Interviewer: The target is a Regulator of ribonuclease activity B domain-containing protein, with this sequence: MTRDYEQFPDDDNGNVLWQMAEDGDDLTELHEIEFSIAFHDQKNAEQCALYLLYQEQKVSLFQDDSVEPNEWVITIFVNMEPEYSDIVDLEQWFASIAEKFQGEYDGWGCMAYVFEEDEEDDLLQ

The starting design is a 67-residue minibinder: RRYRLTRAELAEVARLFPVLLRAAVEPFLRVQPYRDARSGRAVFVFSRPHLPATRPYDPDRPFYWAR

Modelled complex:
């Protein structure tokens, strides 16, 4: 398989996308991309998470006690085809949000493509 | 409606992130358990109900990470 450096530029993002393609991941399918923002202040992290929820994003928040000093980490989950320029656009947007709440954007990741099953609906509304 | 928190899961959210608990009891907000792929920690994912649910964590699938 020959690398197309326009689709897979020689930087951290392009290298990861190329590795996924080399491993046989189908990048034309929807993936769930996980973008991360780190904070040193829990209140700032919570306010950022609330803001992201109002912006219609899926988020998780946890305290990362494996690093010194400890951080609070927001993960933003986006369902998308993992295309280089779209990832860069979202990184820039989430980095601007991170700065607004005195956090720091901390990269992205995703699980290899998976077949998605229907989920049970058990909420009462 | 995709997920319903157990009593134990609600207690965990209340203990860790009481500000987000208000959002969890609103009738238009989904909260689901997940395992954070970077840290391996059990976490909760919050979203509006019209968005797709977060897919289950699968430890048998590779996870790719750029930073």

Where does it sit?

Designer: The binder's second helix lies against a target helix around L50. Its second strand pairs with target V59, beside a sheet surface carrying F62 and F77, and its third strand pairs with target W108 and C110. Every structure and binding outcome here is a prediction, computed rather than measured. Each trial changes the best design so far, called the parent.

Interviewer: Binder F44, in the second strand, only grazes target V59, S60 and L61. What is the predicted outcome of F44Y for complex formation?

Designer: It is essentially unaffected, so the parent stays. Tyrosine grazes the same residues, and its added hydroxyl apparently finds no partner.

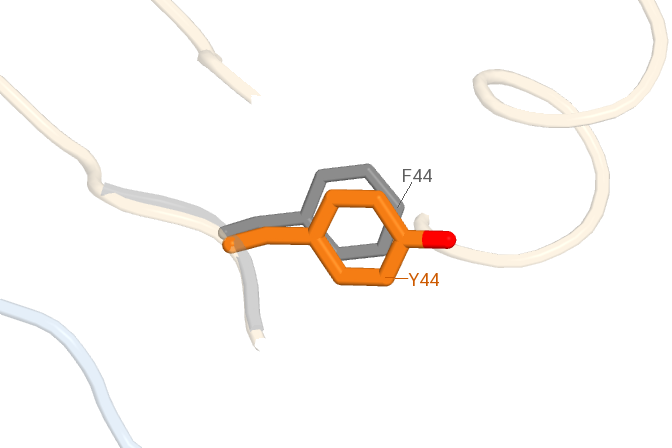
Close-up of F44Y, with the old side chain gray and the new one orange; target residues, blue in close-ups, are too distant to appear. Each close-up shows one of several predicted models, with close polar atoms joined by dashes; the discussion ignores those that don't recur across predictions.

Interviewer: R1, at the binder's tip, has no lasting contact with the target. Does R1I hurt binding?

Designer: No, predicted binding is essentially unchanged, and R1 stays. Isoleucine makes no lasting contact either, which probably explains why losing the charge matters little.

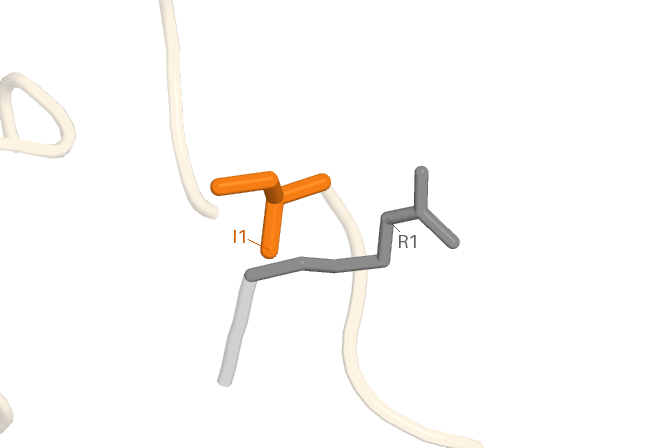
R1I, with the old binder laid onto the new pose and no target residue near enough to draw.

Interviewer: Binder R41, in the second strand, rests against target F62 and forms a salt bridge with D65. Is R41Q harmful or helpful to the complex?

Designer: Helpful, in the prediction, and this variant becomes the parent. Glutamine keeps the F62 contact and hydrogen-bonds to the target backbone at Q63 and D65, while binder A23 gains contact with target L50. A shorter side chain without the positive charge may fit this spot better, even at the cost of a salt bridge.

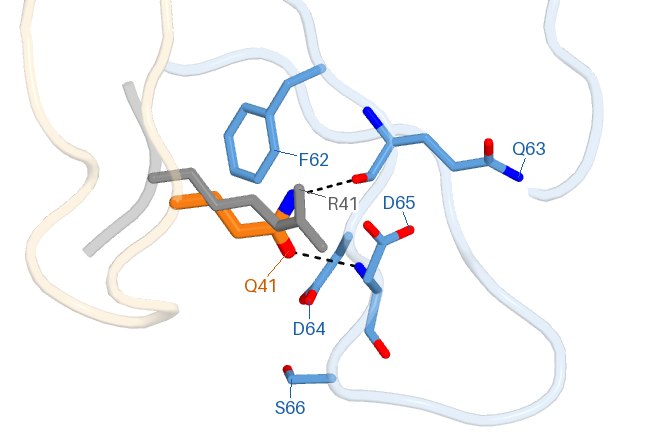
R41Q beside target F62, Q63, D64, D65 and S66.

Interviewer: In this parent, binder loop residue F17 leans on target L61. What does F17N do to binding?

Designer: It strengthens predicted binding and joins R41Q in the parent. Asparagine hydrogen-bonds to the backbone of L61. A small amide can satisfy an exposed backbone group on a strand, which may suit this site better than a bulky ring.

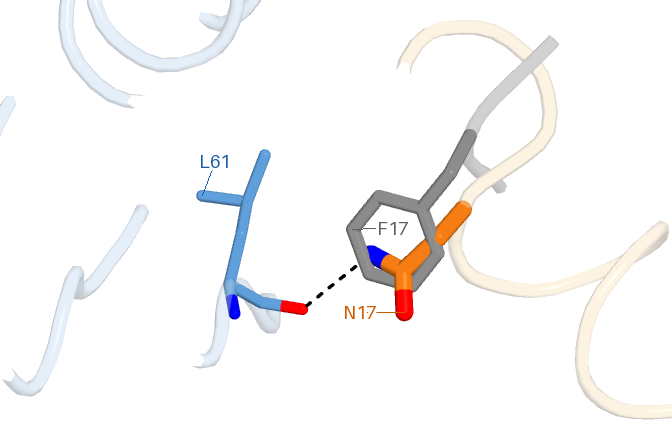
F17N beside target L61.

Interviewer: Binder R61, in a loop, touches target M111 and hydrogen-bonds to the backbone of A112. What is the predicted effect of R61M?

Designer: Neutral, so R61 stays. Methionine lies against target M111, A112 and V114. Elsewhere, binder Q41 gains contact with target D65, and binder W65 with target G109. The added nonpolar contact may simply offset the lost hydrogen bond.

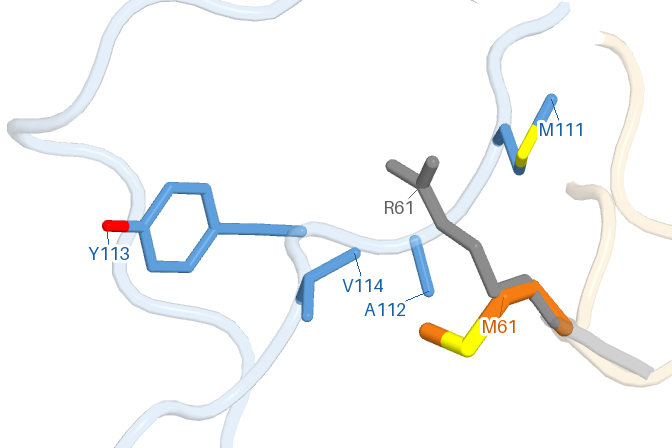
R61M with target M111, A112, Y113 and V114.

Interviewer: Binder loop residue R55 hydrogen-bonds through its backbone to target E32 and forms a salt bridge with E116. How should R55P affect complex formation?

Designer: It is predicted to make little difference and is not kept. Proline rests against E32 but loses both polar interactions, while binder Q41 picks up target D64 and D65. Those polar interactions may be worth little where water competes for them.

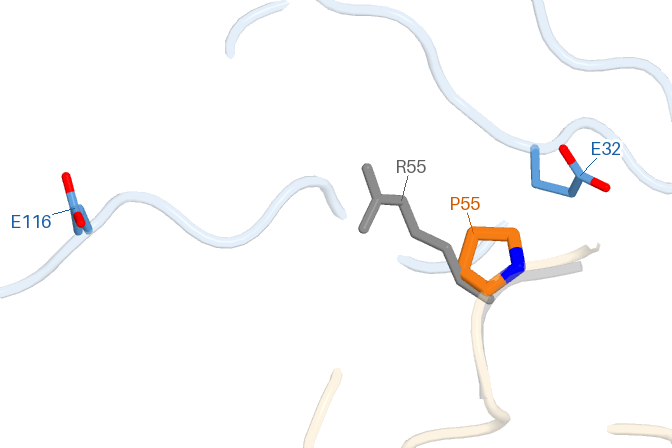
R55P with target E32 and E116.

Interviewer: Binder V43, in the second strand, sits against target S60 and F62. Does V43Q hurt binding?

Designer: No, modelled binding is about the same, and valine stays. Glutamine keeps both contacts and adds a hydrogen bond to S60, while binder W65 gains contact with target W108 and G109. The new bond may only repay the cost of taking the amide out of water.

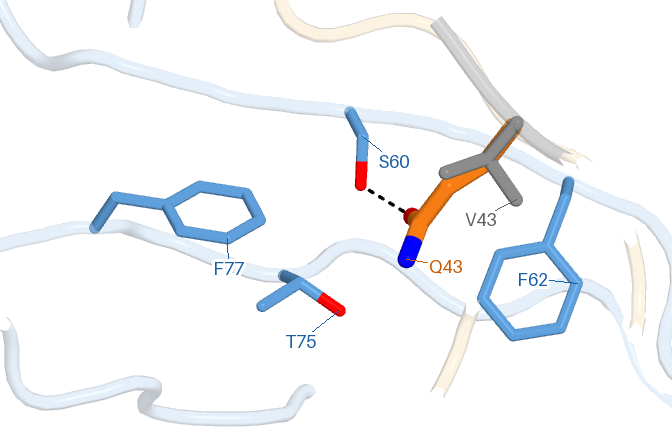
V43Q with target S60, F62, T75 and F77.

Interviewer: Binder D58, in a loop, just brushes target M111. Is D58N harmful or helpful?

Designer: Neither; it is predicted to be roughly neutral, and the parent stands. Asparagine also just brushes M111, and binder R61 loses its hydrogen bond to the backbone of target A112. The charge at position 58 seems unimportant.

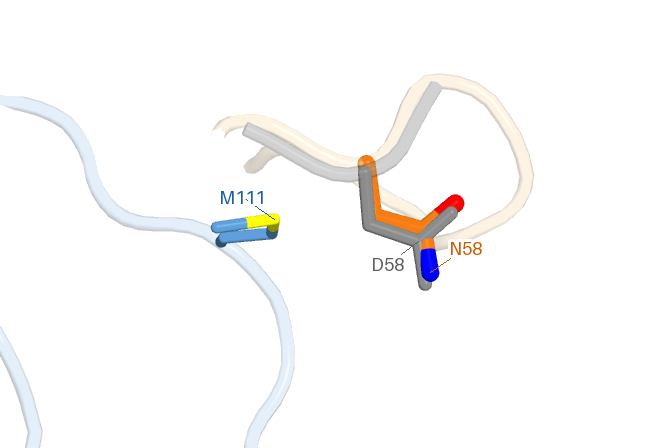
D58N beside target M111.

Interviewer: Binder loop residue A53 scarcely reaches target E32 and K58. What does A53H do to binding?

Designer: Nothing notable; computed binding holds steady, so alanine stays. Histidine engages those residues no more closely, suggesting its extra bulk goes unused. The bond from binder R61 to target A112 drops out here too.

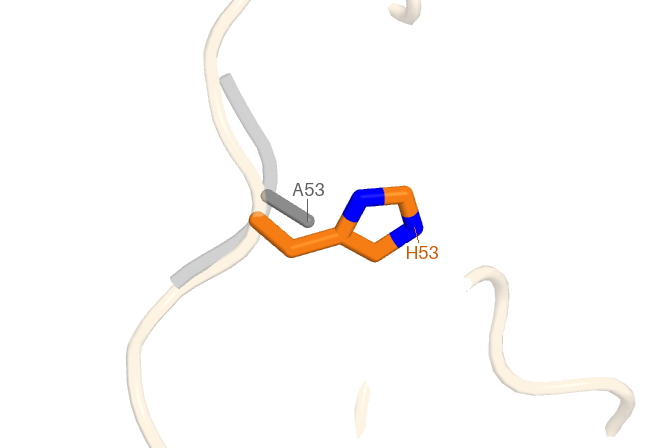
A53H, with no target residue close enough to be shown.

Interviewer: Binder Q41 touches target F62 and hydrogen-bonds to the backbone of Q63 and D65. What is the expected effect of Q41E?

Designer: Neutral, and glutamine stays. Glutamate keeps the F62 contact but loses the hydrogen bonds, while binder S39 gains contact with F62. This suggests that the benefit of R41Q owes more to replacing arginine than to those particular bonds.

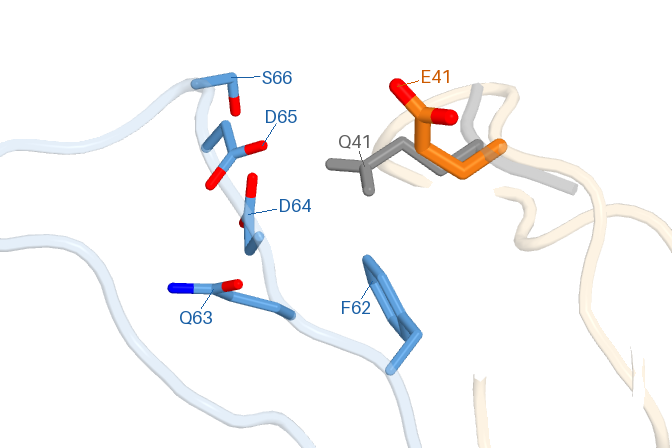
Q41E with target F62, Q63, D64, D65 and S66.

Interviewer: Binder P62, just before the third strand, rests on target A112, and their backbones share a hydrogen bond. What is the prediction for P62M?

Designer: Complex formation is predicted to be largely unaffected, so proline stays. Methionine keeps the backbone bond but loses the packing, and binder Q41 gains contact with target D65. The backbone may be what counts at position 62.

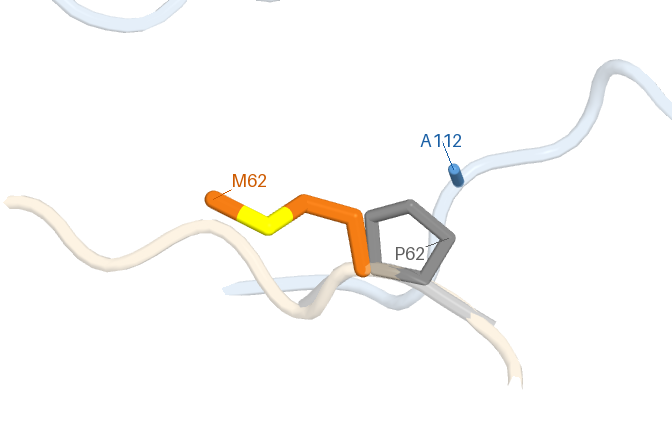
P62M beside target A112.

Interviewer: Binder P27, in the second helix, makes no consistent contact with the target. Does P27L hurt binding?

Designer: No, it is predicted to help by a large margin, and it joins F17N/R41Q in the parent. Leucine packs against target Y54, and binder Q41 gains contact with target D65. Covering the tyrosine ring probably extends the hydrophobic patch around target L50 and L53. Replacing proline, which lacks a backbone amide hydrogen, may also steady the helix, though this trial cannot separate the two effects.

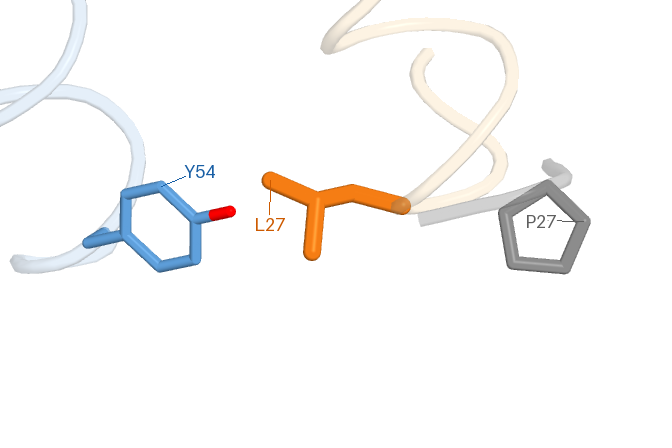
P27L beside target Y54, with the old binder laid onto the new pose.

Interviewer: In the new parent, binder P62 still has its packing and backbone bond with target A112. Is P62Y harmful or helpful?

Designer: Neither, by the prediction, and it is not carried forward. Like methionine, tyrosine preserves the backbone bond and gives up the packing, which again suggests that this side chain matters little.

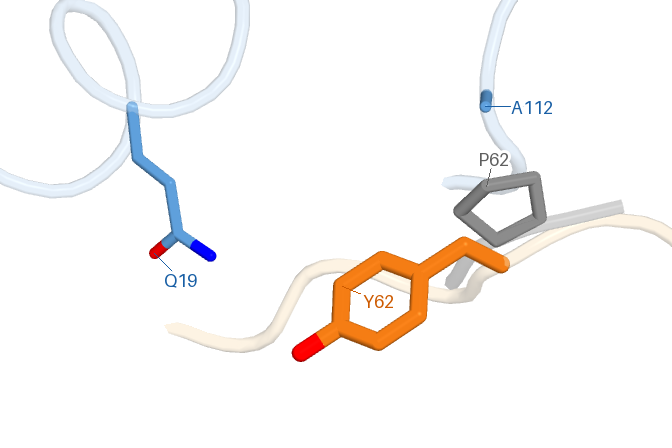
P62Y with target Q19 and A112.

Interviewer: Binder R1 still has no stable partner on the target. What does R1Q do to binding?

Designer: Predicted binding holds steady, and the parent is unchanged. Glutamine finds no partner either. Charged, hydrophobic and neutral polar residues fare alike here, as expected outside the interface.

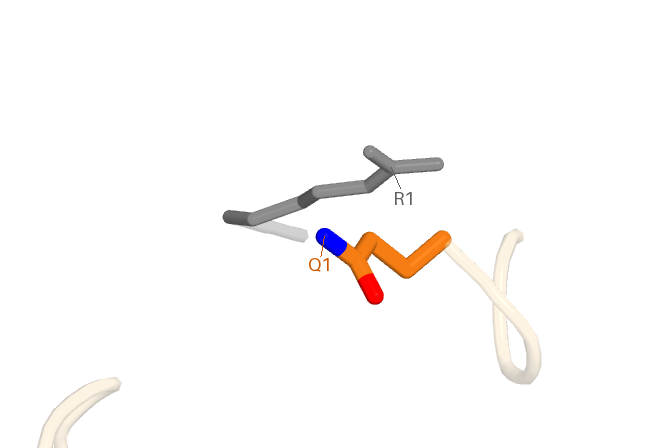
R1Q, with the old binder laid onto the new pose and no target residue in range.

Interviewer: Binder D58 remains at the fringe of target M111. What is the modelled effect of D58A?

Designer: Neutral, so aspartate stays. Alanine settles against M111, while binder Y64 loses contact with target Q19. A methyl group may bury too little surface to matter, or the two changes may cancel.

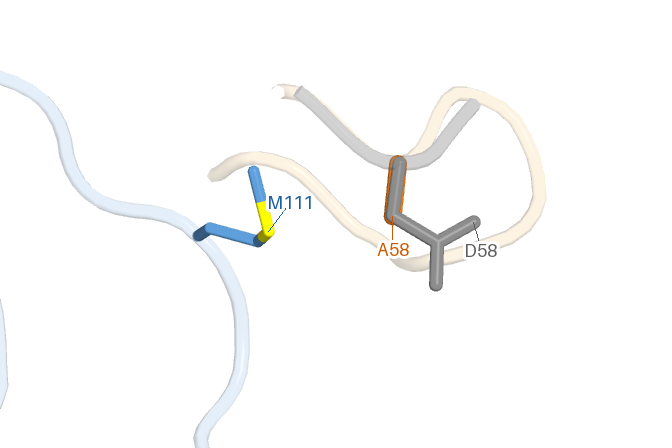
D58A beside target M111.

Interviewer: Binder V19, in the second helix, lies against target E46 and L50. How should V19I affect complex formation?

Designer: It is predicted to stay much the same, and valine is retained. Isoleucine touches the same residues, and the contact between binder Y64 and target Q19 is lost. Valine probably already covers the useful surface.

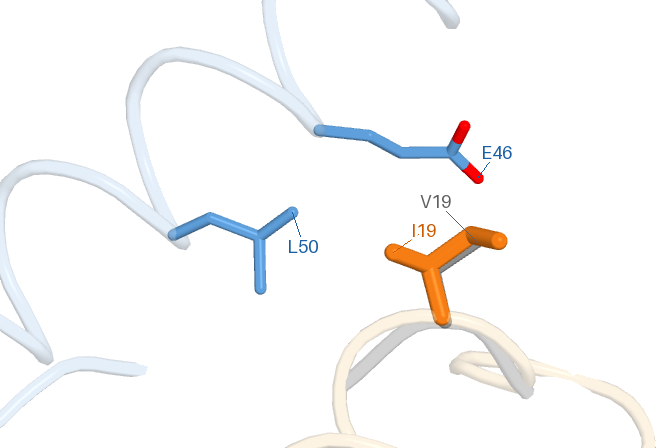
V19I with target E46 and L50.

Interviewer: Binder F63, in the third strand, nestles against target E34, G109, C110 and M111. Does F63Y hurt binding?

Designer: No, predicted binding is essentially unchanged, and phenylalanine stays. Tyrosine keeps those contacts and hydrogen-bonds to E34, while binder Y34 loses its packing against that glutamate. The ring seems to do the work, with the hydroxyl bringing no net gain.

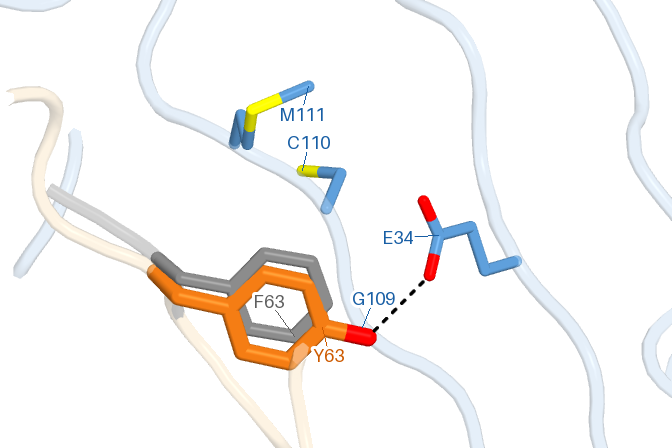
F63Y with target E34, G109, C110 and M111.

Interviewer: Which design ranks best overall?

Designer: F17N/R41Q/P27L, which is predicted to bind far better than the start and has a confidently modelled interface. Its sequence is: RRYRLTRAELAEVARLNPVLLRAAVELFLRVQPYRDARSGQAVFVFSRPHLPATRPYDPDRPFYWAR

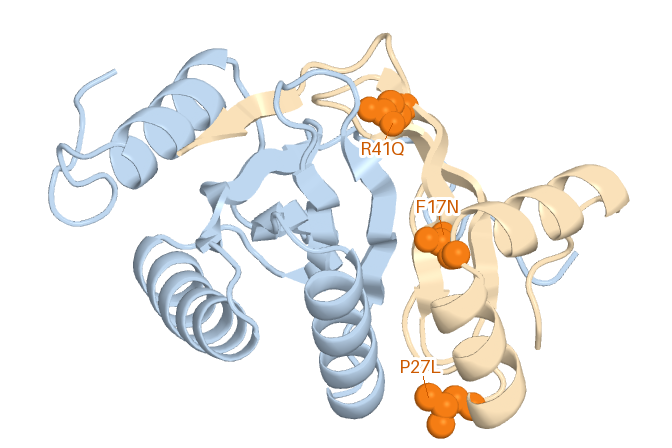
The whole final complex, with the target pale blue, the binder pale orange and the side chains of F17N/R41Q/P27L as orange spheres.

Interviewer: What does this target want from a binder?

Designer: The predictions favor hydrophobic side chains along the target helix from A49 to Y54, supplied by binder V19, L20, L27 and L29. Leucine at 27, reaching target Y54, gives the largest predicted gain. Beside the target strand from L61 onward, they favor asparagine over phenylalanine at binder position 17, and glutamine or glutamate over arginine at 41.

The modelled interface also rests on backbone pairing, from binder F46, P62, Y64 and A66 to target V59, A112, C110 and W108 respectively. Binder aromatics F63, Y64 and W65 cover the region around target G109 to A112, binder Y34 and V45 cover target F77, and binder R38 forms a salt bridge with target D106. Most of these positions are never varied, so their importance is inferred from the structure.

Interviewer: And what should a designer avoid?

Designer: The predictions disfavor proline at binder position 27, phenylalanine at 17 and arginine at 41. They offer little reward for the changes tried at peripheral positions such as 1, 44, 53 and 58. They also caution against treating every new hydrogen bond as progress, since V43Q and F63Y both add one and leave predicted binding about where it was.